# Nanobody design review: Maritalea nucleoside triphosphate pyrophosphatase

Target, nucleoside triphosphate pyrophosphatase from Maritalea: MKNNIILASKSVSRVQMLRNSGLNFDIVPAHVDERAIERNNQLSKLDQKSRTAHLAAAKAFAVAQKHPDYFVIGADQTIMLGQTPLHKPRDGAHLREQLKMMRGKTHSLVSAAIIAKNNEILAETSQTVKLTMRNFTDDELEKVIKIAGDELLQCAGGYQLEGPSVQLFEKVDGDYFTVLGLPLLPLLKALRDVGALS

Starting nanobody (numbered sequentially, not by an antibody scheme): EVQLLESGGGEVQPGGSLRLSCAASGFTVSRVFTSWYRQAPGKQREWVSVISFSGDIVYAESVKGRFTISRDNAKNTLYLQMSSLRAEDTAVYYCARSLYFFGEDDVDSWGQGTLVTVKP

A model of the two together, with the target as the first chain:
Amino acid sequence: MKNNIILASKSVSRVQMLRNSGLNFDIVPAHVDERAIERNNQLSKLDQKSRTAHLAAAKAFAVAQKHPDYFVIGADQTIMLGQTPLHKPRDGAHLREQLKMMRGKTHSLVSAAIIAKNNEILAETSQTVKLTMRNFTDDELEKVIKIAGDELLQCAGGYQLEGPSVQLFEKVDGDYFTVLGLPLLPLLKALRDVGALS
Amino acid sequence: EVQLLESGGGEVQPGGSLRLSCAASGFTVSRVFTSWYRQAPGKQREWVSVISFSGDIVYAESVKGRFTISRDNAKNTLYLQMSSLRAEDTAVYYCARSLYFFGEDDVDSWGQGTLVTVKP
Repeated sequence: MKNNIILASKSVSRVQMLRNSGLNFDIVPAHVDERAIERNNQLSKLDQKSRTAHLAAAKAFAVAQKHPDYFVIGADQTIMLGQTPLHKPRDGAHLREQLKMMRGKTHSLVSAAIIAKNNEILAETSQTVKLTMRNFTDDELEKVIKIAGDELLQCAGGYQLEGPSVQLFEKVDGDYFTVLGLPLLPLLKALRDVGALS
Repeated sequence: EVQLLESGGGEVQPGGSLRLSCAASGFTVSRVFTSWYRQAPGKQREWVSVISFSGDIVYAESVKGRFTISRDNAKNTLYLQMSSLRAEDTAVYYCARSLYFFGEDDVDSWGQGTLVTVKP
């Protein structure tokens, strides 16, 4: 089925989830200054779920303005350990630093998706997952990093639940697709509700 | 065509209250960011409050606790309820629409403004 859908993300995981769902869509990466958005004083006062949704909306709008009459999916994912945001690691040292910060603790992951068309938000959905890491040893951590490889540098928080990083976790309380980068089931429902998917 | 029409300005004594309205047409207020700005004589225009597409609300520190932003989606109208007004609240008040809210440069539509005067 062809529905004039654009995904405003180059994320491999998000692309794969939507392809595996049988969706036809184009990929147009968003060019948005996420650091400027995160430093905005209006957004800094919002909770994690709201901030993630607003970042997703900014990405959706950036692409939607250039593609009239398309349904544009913007998405974002944030990870917070308490009040400390976790990001894509800069390098291997930062990767280890962030993973050790999460060791033996529970962090919050939010994925949000926005459907935009013609300068308006048609739908917004977001989901939170609570993830608890094991109290793993440094040797266990190094073994996982060796198996997973440099791909972890591409991932917020430095882990991929769908890969060897799963060995670092004790509990995942929430939706698996949300951890991978999309609140997939609510997003598919939202696409049907707005007429983008039959 | 996008239009924003403010009303409800006027003169008021210190400690008084006013409610500003912004009737919107050409877009849906609940599907974008809508906000209030103000400009005092001889000053730069400053942000007052915003309500997002998801209903999240943020206030400038100078008005927090005294002003309330709201909207009526059935009337496609944005409101600013102002109370405990002070002389420094004297300004022309503007409603605004934006798709992103990074600051004034991201506003894509402005109202004409409505004057609020708080007498000394």

All structures and binding outcomes described here were computed, and none was measured.

## Contacts with the target's helices

The first variant combined V58Y in the binder's CDR2 with F102T in CDR3, and predicted binding was far weaker than for the starting design. Binder V58 had rested against target Q42 and L46, and binder F102 against target I37. The variant could not be placed reliably on the target, so its contacts offered no explanation. The starting design remained the running best.

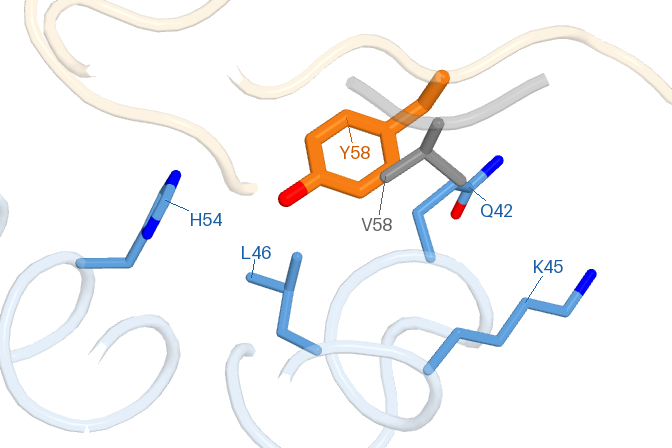
Binder substitution V58Y beside target Q42, K45, L46 and H54, with the old side chain gray, the new one orange and target residues blue. Throughout, dashed lines are the polar contacts of just the one model drawn; a bond that most other predictions lack is treated as absent in the text.

T28K in CDR1 with Y100E in CDR3 was predicted to impair binding severely. Binder T28 had made a backbone hydrogen bond to target E120, while binder Y100 had covered target A58, F61 and A62 and hydrogen-bonded to the A62 backbone. A carboxylate may suit that nonpolar patch poorly, but with no dependable structure, neither substitution could be singled out.

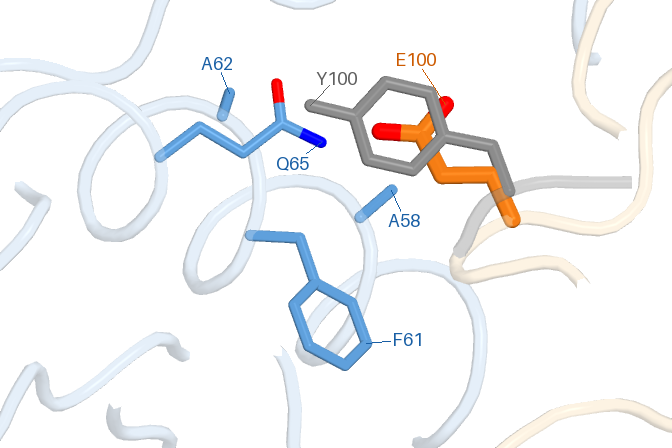
Binder substitution Y100E near target A58, F61, A62 and Q65.

Pairing D56Y with Y100V was predicted to destabilize the complex greatly. Binder D56, in CDR2, had lain against target L46 and H54 and hydrogen-bonded to target S50. The variant's binding geometry was uncertain, though a bulky tyrosine would plausibly struggle to reproduce the short aspartate's hydrogen bond.

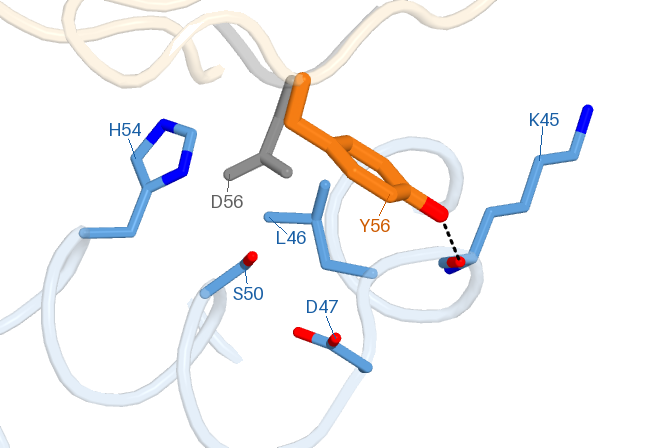
Binder substitution D56Y among target K45, L46, D47, S50 and H54.

With V32L in CDR1 and Y100R, predicted binding was about the same, and the pair was not kept. Binder residue 32 only grazed target N119, whether valine or leucine. Binder R100 held no lasting contact, while the neighboring F101 gained one with target H54. The tyrosine's contacts thus appeared dispensable here, suggesting that their loss alone did not explain the two preceding results.

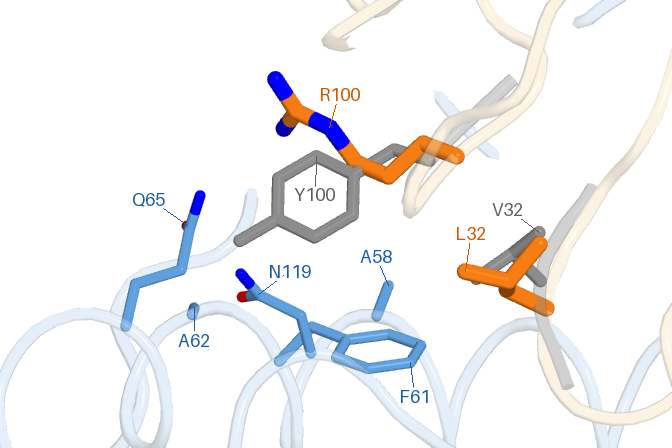
Binder substitutions Y100R and V32L with target A58, F61, A62, Q65 and N119.

## Around target H54 and the nearby strands

Predicted binding became much weaker with the CDR2 substitutions S52V and S54E. Binder S52 had sat against target H54 and hydrogen-bonded to it, and binder S54 had brushed the same histidine. No trustworthy arrangement emerged for the variant. Branched valine may have crowded the histidine, or the new glutamate may have been repelled by target E124.

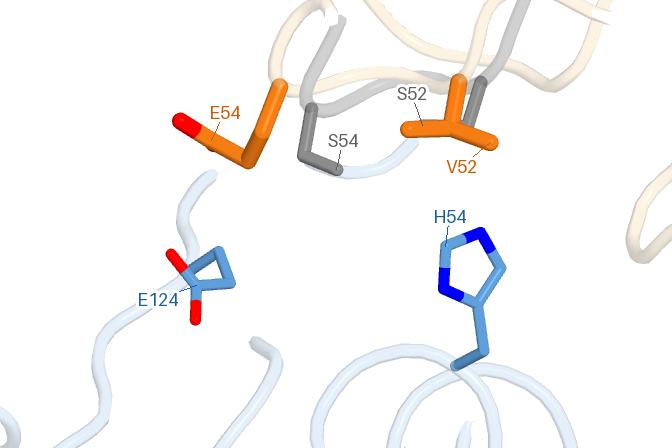
Binder substitutions S54E and S52V near target H54 and E124.

S52R together with L99D was predicted to destabilize the complex severely. Binder L99, in CDR3, had contacted target F61, Q65 and N119, and the new contacts could not be established. Either change could have been costly, since arginine needs much more room than serine, and aspartate puts a charge where leucine had met an aromatic ring.

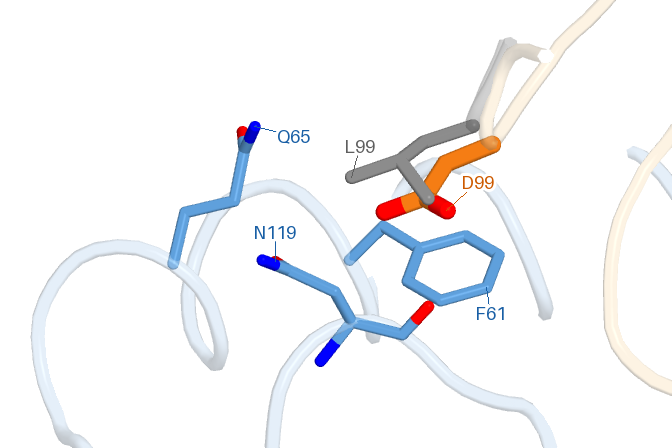
Binder substitution L99D, laid onto the earlier design's pose, with target F61, Q65 and N119.

T28I and F53Y left predicted binding essentially unchanged and were not carried forward. Binder I28 retained the backbone hydrogen bond to target E120. In CDR2, Y53 occupied the same site as the phenylalanine, among target H54, A57, I114, I121 and E124, and added hydrogen bonds to target E124 and the backbone of target A53. Binder R31 also reached target L122. The added bonds may merely have repaid the cost of taking a hydroxyl out of water.

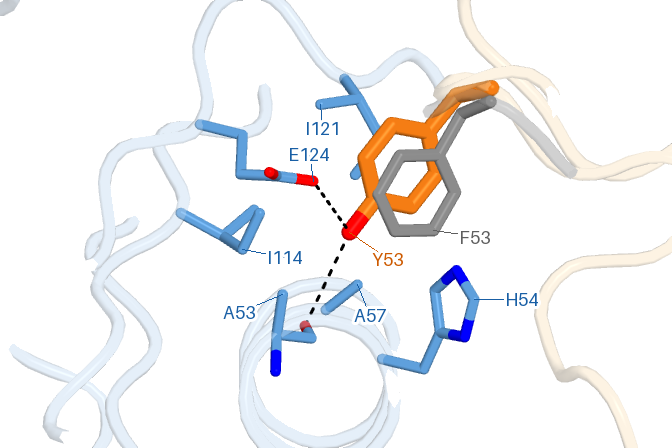
Binder substitution F53Y among target A53, H54, A57, I114, I121 and E124.

The variant carrying V32T and F53T had far weaker predicted binding. It found no well-defined position on the target. Because binder V32 had made only a glancing contact, the likelier cause was at binder position 53, where threonine is probably too small to span target H54, A57, I114 and I121 as the ring had.

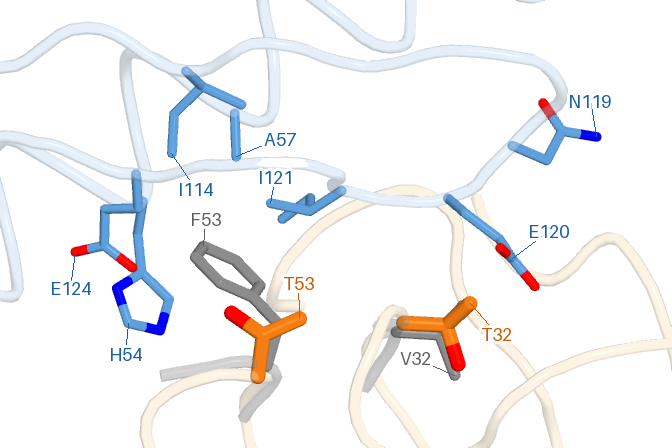
Binder substitutions F53T and V32T with target H54, A57, I114, N119 and I121.

F33A in CDR1 with V58L made little difference to predicted binding, so the running best stood. Binder A33 gave up the phenylalanine's contact with target H54, and binder S52 and D56 lost their contacts with it too. Binder L58 kept target Q42 and L46 and added K45. Either the gain offset the losses, or these particular histidine contacts mattered little.

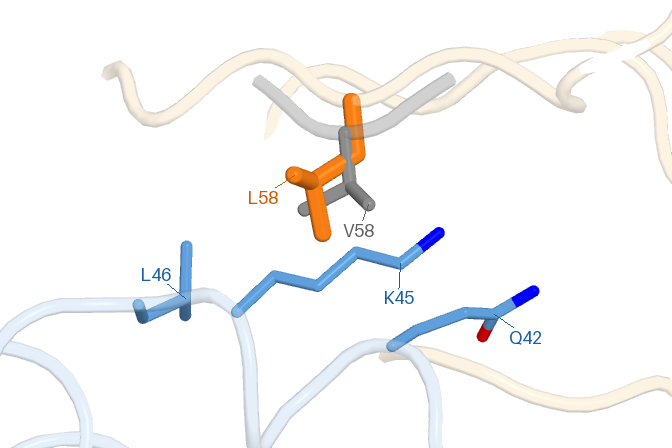
Binder substitution V58L beside target Q42, K45 and L46.

Combining R31W with D56T was predicted to impair binding greatly. Binder R31, in CDR1, had lain along target E120 and formed a salt bridge with it, while its backbone hydrogen-bonded to that of target I121. Tryptophan cannot supply the charge, and threonine may not reach target S50 as the aspartate had. The modelled complex was too uncertain to separate these possibilities.

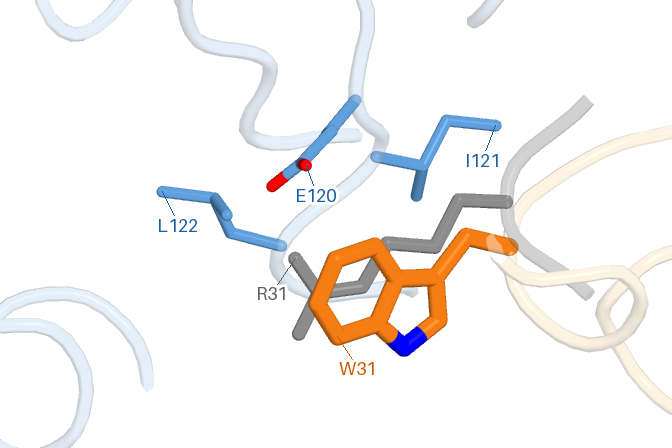
Binder substitution R31W beside target E120, I121 and L122.

## Target I37 to L46 and the site beside H54

F33I with F102T was predicted to improve binding, and this variant became the running best. Binder I33 only skimmed target H54, and binder T102 made light contact with target I37 and N40. Meanwhile binder F101 gained contacts with target L46 and H54, although binder D56 no longer lay against the histidine. Removing two large rings may have let F101 settle more closely. F102T had also appeared in the first variant, which cast suspicion on its partner there, V58Y.

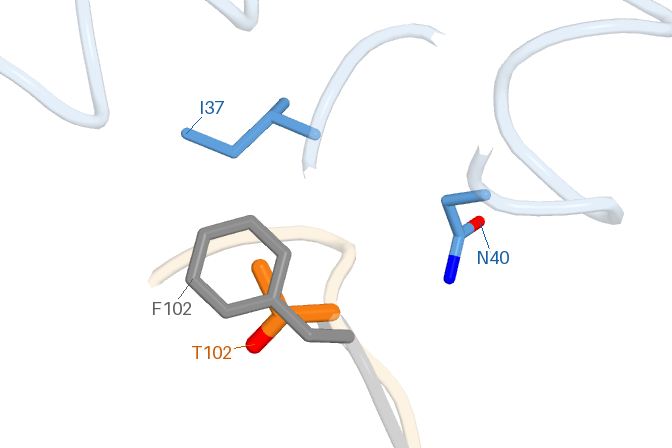
Binder substitution F102T near target I37 and N40.

Added to that design, F53W and F101M were predicted to stabilize the complex further, and both were carried into the new running best. Binder W53 kept the ring contacts with target H54, A57, I114 and I121 and hydrogen-bonded to target E124. In CDR3, M101 met target Q42, L43, L46 and H54, as the phenylalanine had. Binder M101 and T102 both made backbone hydrogen bonds to target N40, while binder S52 lost its bond to target H54. The larger ring with its NH donor, the flexible methionine, or both could have accounted for the gain.

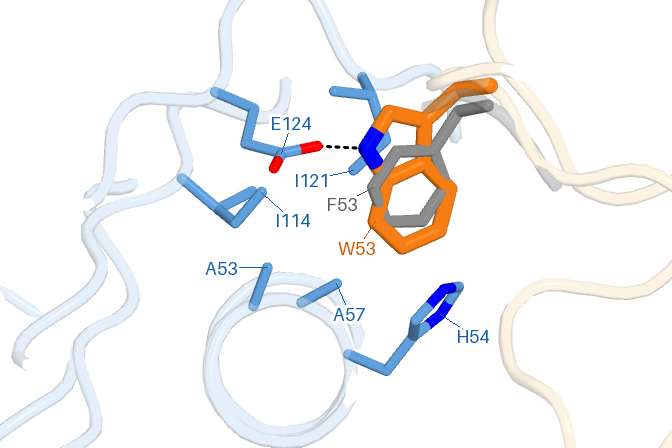
Binder substitution F53W among target A53, H54, A57, I114, I121 and E124.

Against this running best, T28K with M101H gave much weaker predicted binding and was dropped. Binder K28 preserved the backbone bond to target E120. Binder H101, however, shifted its backbone bond from target N40 to N41 and lay against N41 and L43, leaving Q42, L46 and H54. Binder V50 also lost target Q42, and binder V58 lost target K45. This pointed to a poor fit for the rigid, polar histidine, although a cost from the lysine could not be excluded.

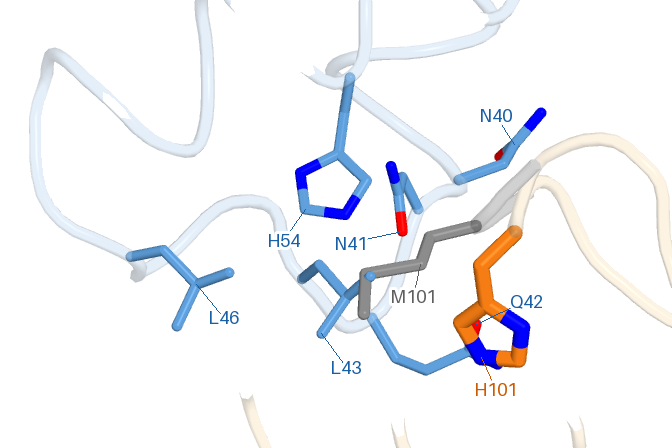
Binder substitution M101H with target N40, N41, Q42, L43, L46 and H54.

## CDR2 against target Q42, L46 and S50

S52N and D56V were predicted to impair binding, leaving the running best in place. Binder N52 made fuller contact with target H54 than the serine had. Binder D56 had leaned on target L46 and hydrogen-bonded to target S50 and H54, whereas V56 only brushed L46 and S50. Binder V50 and M101 also lost target Q42 and L46, respectively. Removing the aspartate's hydrogen bonds probably outweighed anything the asparagine added.

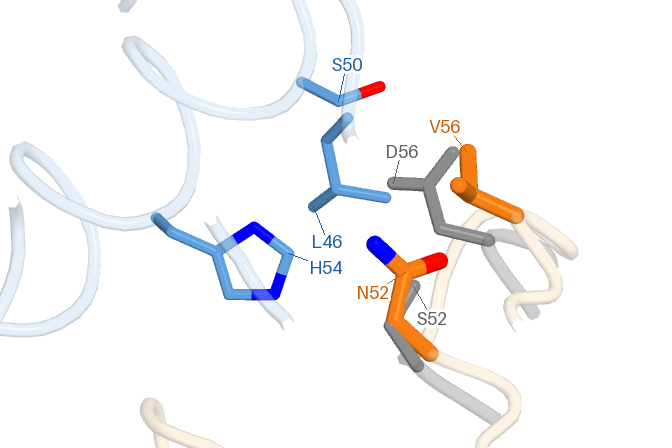
Binder substitutions D56V and S52N beside target L46, S50 and H54.

V58Y with the CDR3 substitution G103L was predicted to destabilize the complex greatly and was not kept. Binder Y58 met target Q42, K45 and L46, just as the valine had. Binder G103 had grazed target N40 and Q42, while L103 grazed target R39 instead. Binder V50 again lost target Q42, and binder M101 lost target L46. Extra bulk at either position, or the loss of glycine's backbone freedom, may have displaced these neighbors.

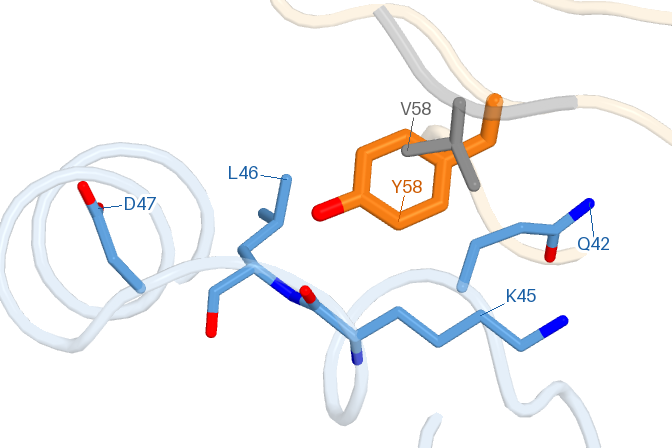
Binder substitution V58Y with target Q42, K45, L46 and D47.

## The interface as a whole

The best design overall carried F33I, F53W, F101M and F102T. Its predicted binding was far stronger than that of the starting nanobody, and its interface was modelled with moderate confidence.

Final nanobody: EVQLLESGGGEVQPGGSLRLSCAASGFTVSRVITSWYRQAPGKQREWVSVISWSGDIVYAESVKGRFTISRDNAKNTLYLQMSSLRAEDTAVYYCARSLYMTGEDDVDSWGQGTLVTVKP

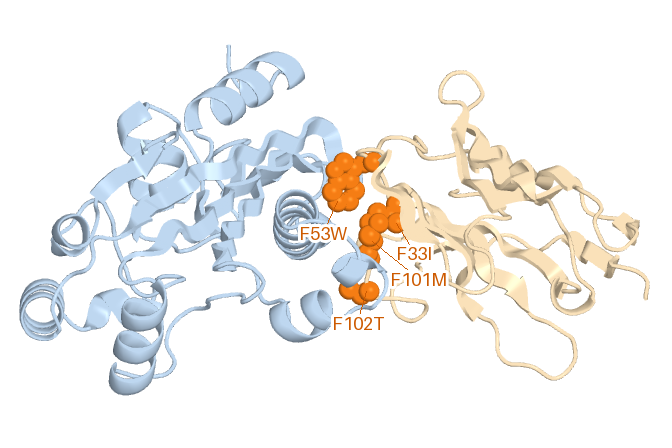
The final complex, with the target pale blue, the binder pale orange and the side chains that differ from the start as orange spheres.

Because substitutions always came in pairs, preferences at single positions remain inferences. The predictions favored an aromatic residue at binder position 53, against target H54, A57, I114 and I121, with tryptophan in the best design. At binder position 101 they favored a hydrophobic side chain such as methionine, reaching target Q42, L43, L46 and H54. Smaller residues at binder positions 33 and 102 did well together.

The favored polar contacts were binder D56 with target S50 and H54, and binder R31 with target E120 and I121. Binder position 58 accepted valine or leucine, while position 100 tolerated arginine in place of tyrosine.

The predictions argued against a small residue at binder position 53, histidine at 101, tyrosine at 58 and possibly lysine at 28. They also favored leaving binder R31, S52, D56, L99 and G103 alone and adding no acidic residues at binder positions 54, 99 or 100, since every variant with such a change had weaker predicted binding.